# Tuning a minibinder against a Shewanella DUF4426 protein

The target is a DUF4426 domain-containing protein from Shewanella.

Target sequence: MSGQLTKSLLLLTALVGFNSASANDTAHDETASDVFSVDRIVSNDVELKFTNDGDIQPKISEFIVVNYVLMSNEKGDRRAVVTLENQSSGSRIFKSDQVMALMGDGRRLSPHTYKQKFKRGESISMTLLFGNNKSPILQIYTRQ

Starting binder: DEDERIDREIQELARQLQELQRRRGKDLGKLFRDAVYFLRAARSSSDPQSRRVYVEEARELIEALRRQ

Predicted structure:
Amino acid sequence: MSGQLTKSLLLLTALVGFNSASANDTAHDETASDVFSVDRIVSNDVELKFTNDGDIQPKISEFIVVNYVLMSNEKGDRRAVVTLENQSSGSRIFKSDQVMALMGDGRRLSPHTYKQKFKRGESISMTLLFGNNKSPILQIYTRQ
Amino acid sequence: DEDERIDREIQELARQLQELQRRRGKDLGKLFRDAVYFLRAARSSSDPQSRRVYVEEARELIEALRRQ
């Protein structure tokens, strides 16, 4: 009988008394607040439209967004692992002002300064930082 | 040599995840699934920079899991 790989699972849900809000929990919370975790994995993105920000756009480039992984920590720090592809016929230097995040409150933000050389047709993944923000990232995009 | 070093780290991180799962039970929650995602991404990438990025994200998540 091999079905036992299902493990006795969650029977160990320990008897946690009503000892809430211990000092240890507070220490763990402070340490855990720096941990980045995945909010959303995105490929084949659909353009989101929000009003009033038409003048705030990334610089035109030949980079496309292939996919991205949105991440945050409990402090509200936002970052993304973004995969870009150089669609041009030659080498290009990606600069961070060529990409933006659309935020949940409608703002459009550039990531912190970053540069990366791409060969013709190359796809590269990189971590882009968007700083501390009350609103989550909704979309990462470039402009052609 | 750099790719070989990355491969060894991927194998070590995968071993650490398997040990955590074995010791703590089947469902370690969201951070475990995130770490698995990044290790798989690192394995499937051919670009060294992309592989380093994915490995670093996985390492941070595994370290956080170990502190739980």

All structures and binding outcomes here are computed predictions, not laboratory measurements.

## Design 1: D34K

Problem: Does D34K, in the binder's second helix, make the starting design a better binder?

Solution: No, it is predicted to be far worse. D34 rests against target V38 and hydrogen-bonds to its backbone, whereas the lysine variant finds no reliable placement. Lysine cannot accept a hydrogen bond as aspartate does, which may explain the loss. The starting design remains the baseline.

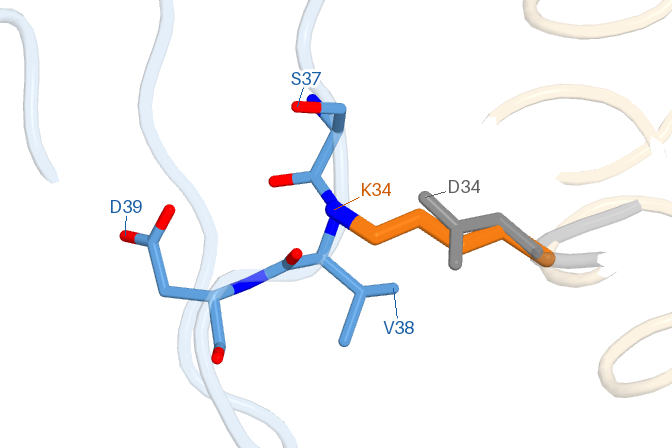
D34K beside target S37, V38 and D39, with the old side chain in gray, the new one in orange and target residues in blue. Each close-up shows one of several predicted models, with close polar atoms joined by dashes; only those that persist from model to model count as bonds in the text.

## Design 2: L61Y

Problem: True or false: the L61Y variant would outperform the baseline in binding the target.

Solution: False, it is expected to underperform badly. L61, in the third helix, only grazes target F36 and S37, yet tyrosine leaves the binder's position uncertain. The larger ring may not fit there.

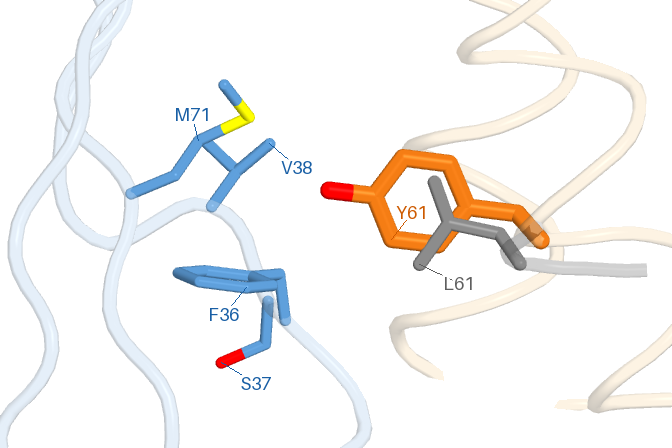
L61Y near target F36, S37, V38 and M71.

## Design 3: E57R

Problem: What does E57R, in the third helix, do to the strength of the complex?

Solution: It greatly weakens the modelled complex. E57 lies against target M71 and V81 and forms a salt bridge with target R79. With arginine, no convincing arrangement emerges, probably because an attraction becomes a repulsion between positive charges.

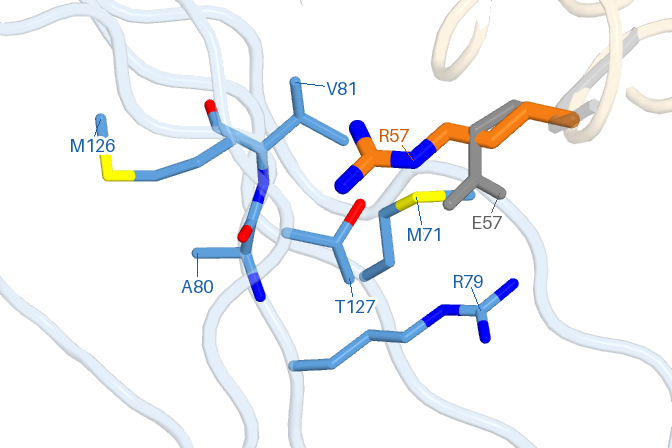
E57R with target M71, R79, V81 and T127.

## Design 4: Y37F

Problem: Does Y37F improve binding to the target?

Solution: No, it makes predicted binding much worse. Y37, in the second helix, covers target I41 and V69. Phenylalanine keeps the ring and drops only the hydroxyl, yet the variant has no dependable pose. Those nonpolar contacts don't explain why the hydroxyl matters.

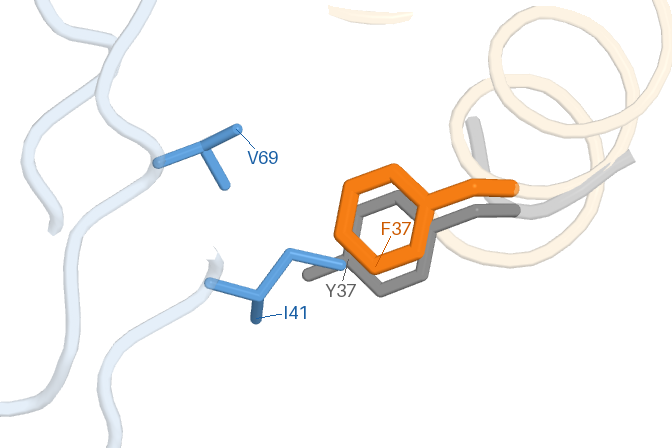
Y37F beside target I41 and V69.

## Design 5: V53T

Problem: Can I order V53T without worrying about losing binding?

Solution: Yes, binding is predicted to improve greatly. V53, in the third helix, leans on target V81. Threonine instead sits against target S125 and M126 and hydrogen-bonds to the S125 backbone. It is about the same size as valine, so the gain plausibly comes from its hydroxyl finding a partner on the target strand.

Elsewhere, binder Q49 loses its hydrogen bond to target Y114, and binder E57 comes away from target M71. The V53T variant becomes the baseline.

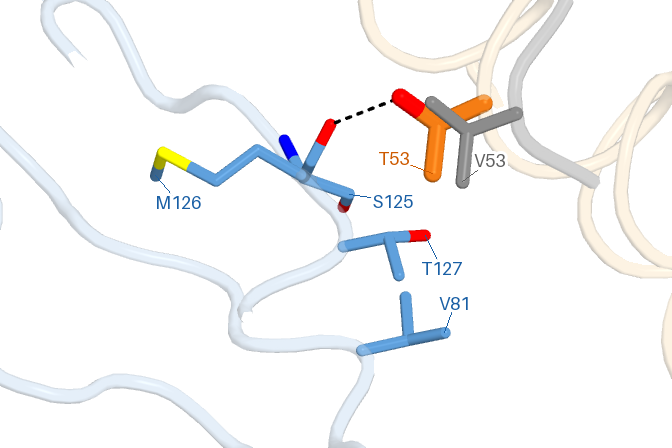
V53T with target V81, S125, M126 and T127.

## Design 6: S50T

Problem: Does S50T, in the third helix, make this a better binder?

Solution: No, a far worse one in the prediction. Serine and threonine both touch target S125 and hydrogen-bond to its backbone. The losses lie elsewhere: binder F38 leaves target V69, and binder Q49 loses its hydrogen bond to target Q116. The added methyl group may disturb the wider fit.

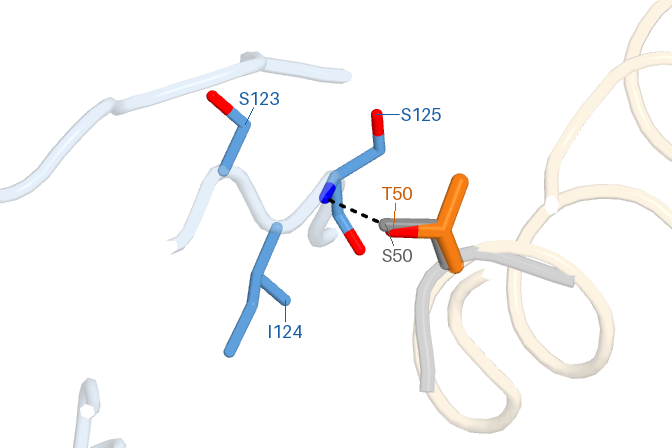
S50T alongside target S123, I124 and S125.

## Design 7: L31D

Problem: True or false: the L31D variant would bind the target better than the baseline.

Solution: False, its computed binding falls far short. L31, in the second helix, makes a hydrophobic contact with target V35, while the aspartate variant has no clear docking position. Putting a charge against a nonpolar side chain is probably costly.

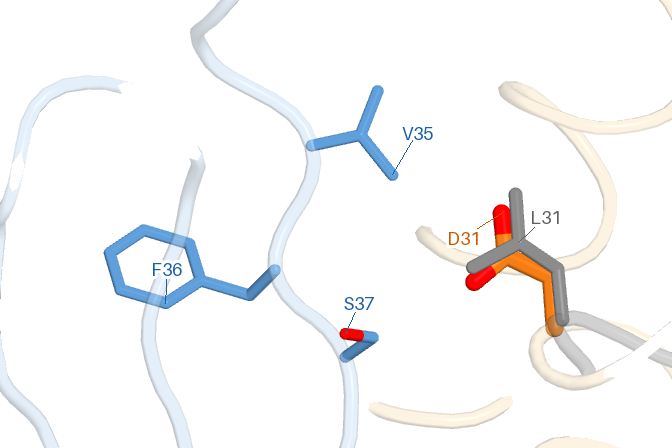
L31D near target V35, F36 and S37.

## Design 8: L61A

Problem: What does L61A do to the strength of the complex?

Solution: It is predicted to weaken it sharply. In this baseline L61 only brushes target F36, but alanine leaves no trustworthy pose. So light a contact doesn't explain the result. Since tyrosine also does poorly, leucine's size and shape may support the binder's own helices or the nearby interface.

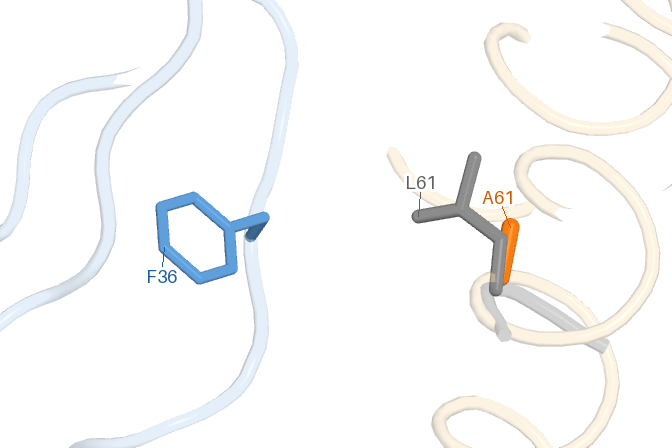
L61A beside target F36.

## Design 9: R67H

Problem: Does R67H, near the end of the third helix, improve binding?

Solution: No, predicted binding gets worse. R67 skims target V35. With histidine the binder shifts, and the new side chain just reaches target D29. Neither faint contact offers a clear reason for the decline.

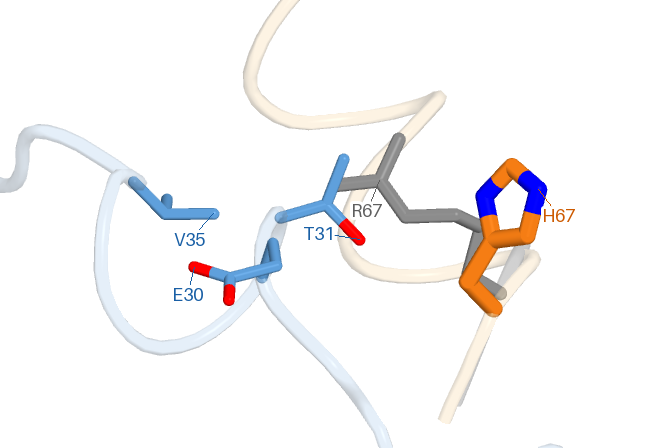
R67H with target E30, T31 and V35.

## Design 10: F38R

Problem: Can I order F38R and expect to keep binding?

Solution: No, expect a steep drop. From the second helix, F38 nestles among target V38, V69, M71 and V81. The arginine variant cannot be placed with confidence. This hydrophobic patch likely suits an aromatic ring and offers little to compensate for burying a charge.

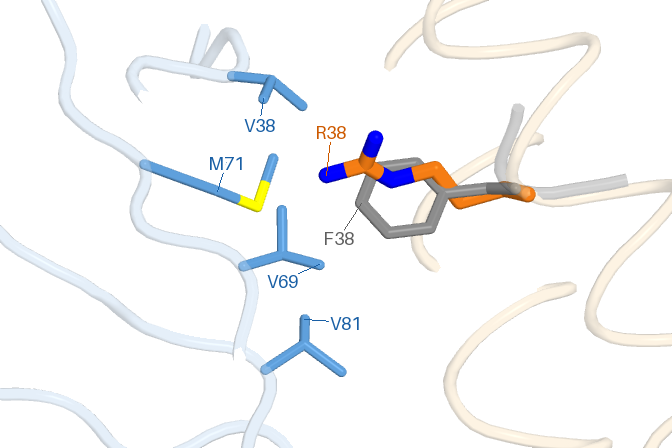
F38R among target V38, V69, M71 and V81.

## Design 11: D34M

Problem: Does D34M make the baseline a better binder?

Solution: No, it is modelled as a much worse one. Aspartate's packing and backbone hydrogen bond at target V38 give way to an uncertain pose. Methionine and lysine both lack the short carboxylate side chain, suggesting that this position depends on a well-placed hydrogen bond acceptor.

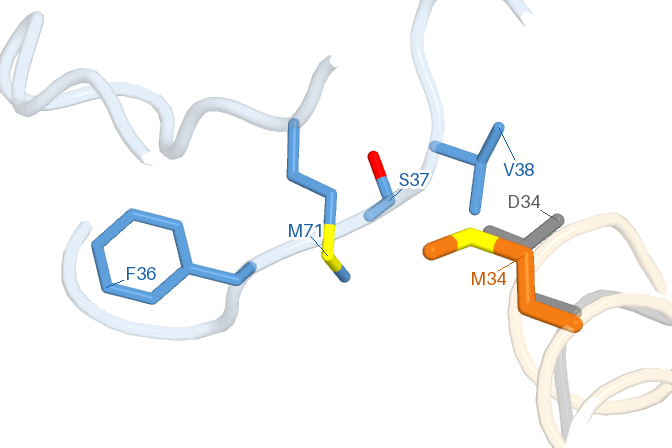
D34M near target F36, S37, V38 and M71.

## Design 12: T53W

Problem: True or false: the T53W variant would outperform the baseline.

Solution: False, it is predicted to bind far less well. T53 fits against target S125 and M126 and bonds to the S125 backbone, while tryptophan yields no credible pose. The replacement removes the hydroxyl and probably overfills a space that accommodates valine or threonine.

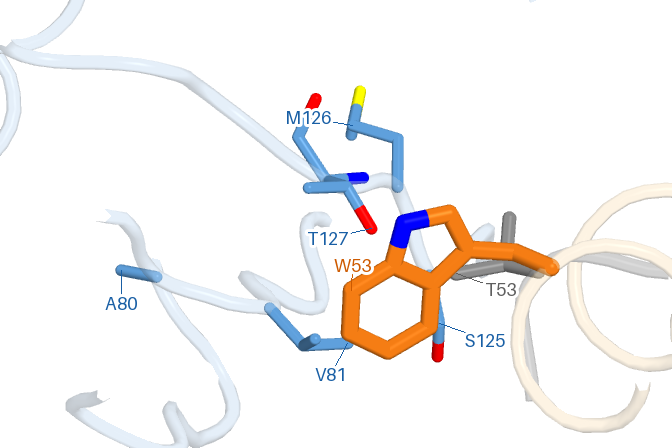
T53W with target V81, S125, M126 and T127.

## Design 13: Y54T

Problem: What does Y54T, in the third helix, do to the strength of the complex?

Solution: It severely weakens the computed complex. Y54 lies across target V81 and S125 and hydrogen-bonds to S125. With threonine, the binder's placement is unresolved. Threonine has a hydroxyl too, but it probably lacks the reach and surface of the aromatic side chain.

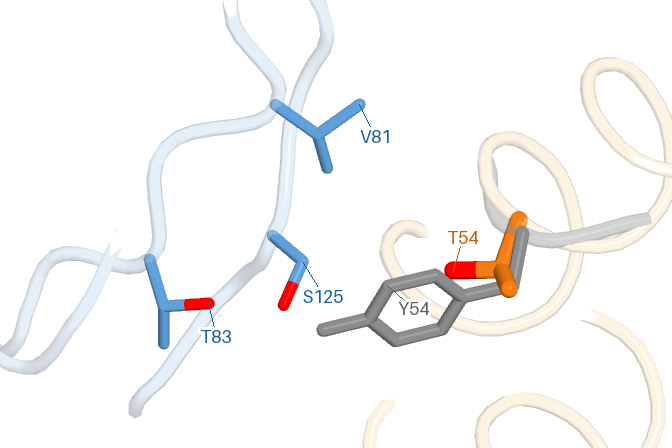
Y54T beside target V81, T83 and S125.

## Design 14: D47N

Problem: Does D47N, in the loop between the second and third helices, improve binding?

Solution: Yes, predicted binding improves. D47 holds a negative charge close to the negatively charged target E122. Asparagine is similar in shape but neutral, and it hydrogen-bonds to E122, so trading repulsion for a bond is the likely benefit.

The binder also shifts, and its Q49 loses the hydrogen bond to target Q116. D47N joins V53T in the baseline.

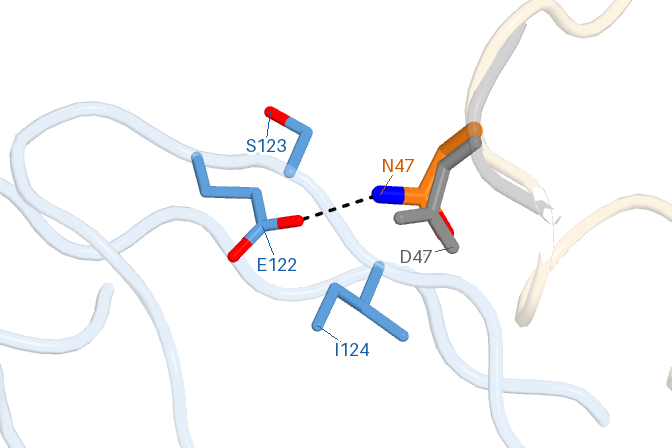
D47N with target E122, S123 and I124.

## Design 15: R40L

Problem: Can I order R40L without putting binding at risk?

Solution: No, binding is expected to fall a long way. In this baseline R40, in the second helix, rests on V16 of a target helix. With leucine the binder moves, and the side chain meets target L11 instead. That hydrophobic contact apparently cannot make up for the arrangement it replaces.

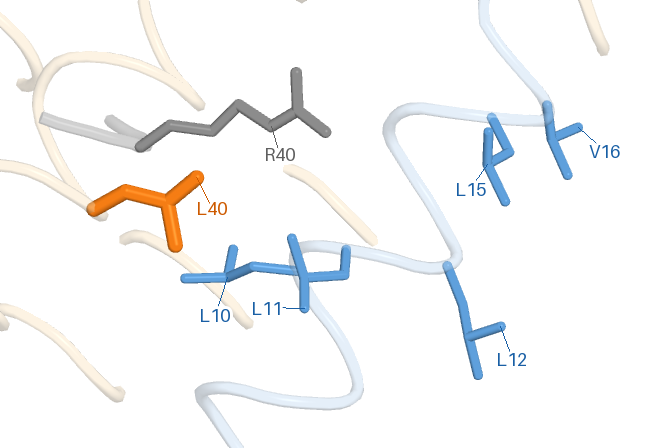
R40L near target L11, L12, L15 and V16.

## Design 16: R40F

Problem: Does R40F make this a better binder?

Solution: No, it is predicted to be worse. The pose changes, arginine's contact with target V16 is lost, and phenylalanine finds no consistent partner. With leucine also doing poorly, arginine's reach or charge may matter more than added hydrophobicity.

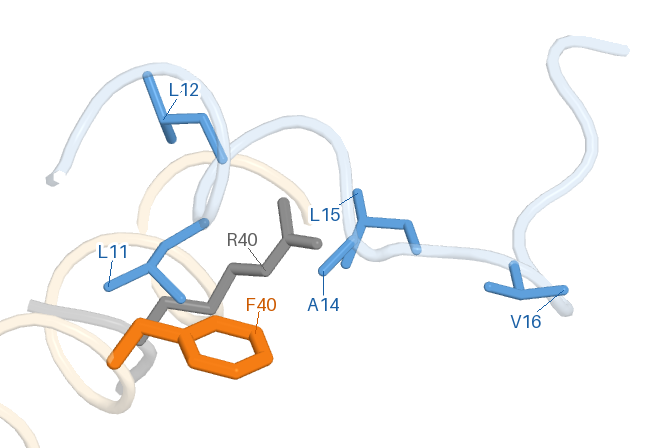
R40F near target L11, L12, L15 and V16.

## Design 17: L28V

Problem: True or false: the L28V variant would outperform the baseline in binding the target.

Solution: False, the two are roughly tied in predicted binding. L28, in the loop before the second helix, hardly reaches target N24, and valine keeps no lasting contact. The binder shifts, and its L31 gains a contact with target S37. Position 28 seems peripheral enough to tolerate this small replacement, which is not carried forward.

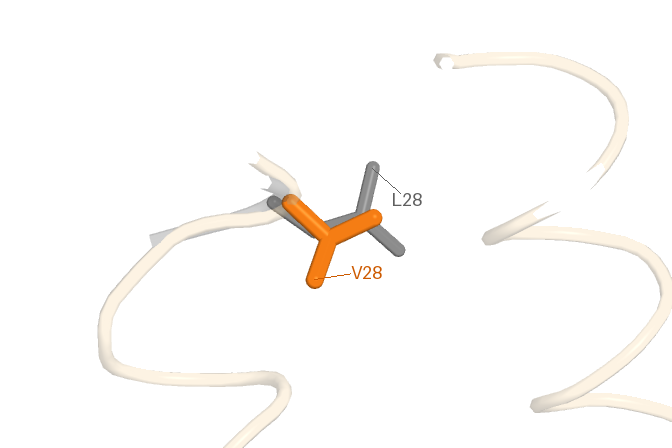
L28V, with no target residue close enough to be drawn.

## The final design

The best design carries V53T and D47N. It is predicted to bind far better than the starting design, with a confidently modelled interface.

Final binder: DEDERIDREIQELARQLQELQRRRGKDLGKLFRDAVYFLRAARSSSNPQSRRTYVEEARELIEALRRQ

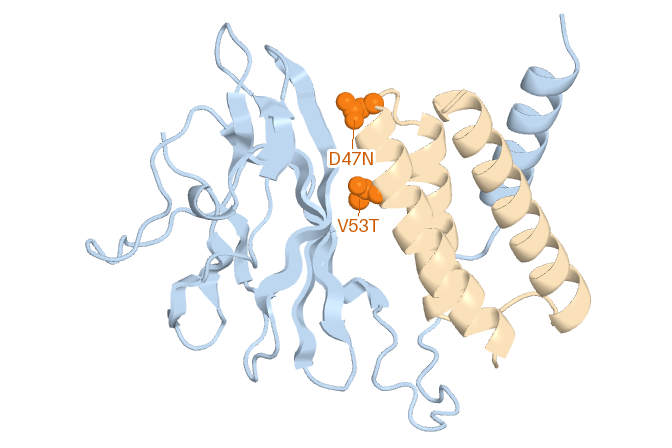
The whole final complex, with the target in pale blue, the binder in pale orange and the V53T and D47N side chains as orange spheres.

## What this target wants from a binder

The predictions favor compact polar side chains that hydrogen-bond to the backbone of the target's strands: aspartate at binder position 34 for target V38, and serine at 50 and threonine at 53 for target S125. The fit appears tight, since tryptophan at 53 and even threonine at 50 do poorly.

They also favor covering the target's nonpolar surface. Binder F38 occupies the patch of V38, V69, M71 and V81, Y37 covers target I41 and V69, Y54 spans target V81 and S125, and L31 meets target V35. Charged replacements at 31 and 38 are disfavored, and both tyrosines are best kept.

Near the target's charges, the predictions prefer glutamate at 57 opposite R79 and neutral asparagine at 47 beside E122, avoiding like charges in both places. Finally, they favor keeping leucine at 61 and arginine at 40 and 67, so a modest contact is no sign that a position is free to change.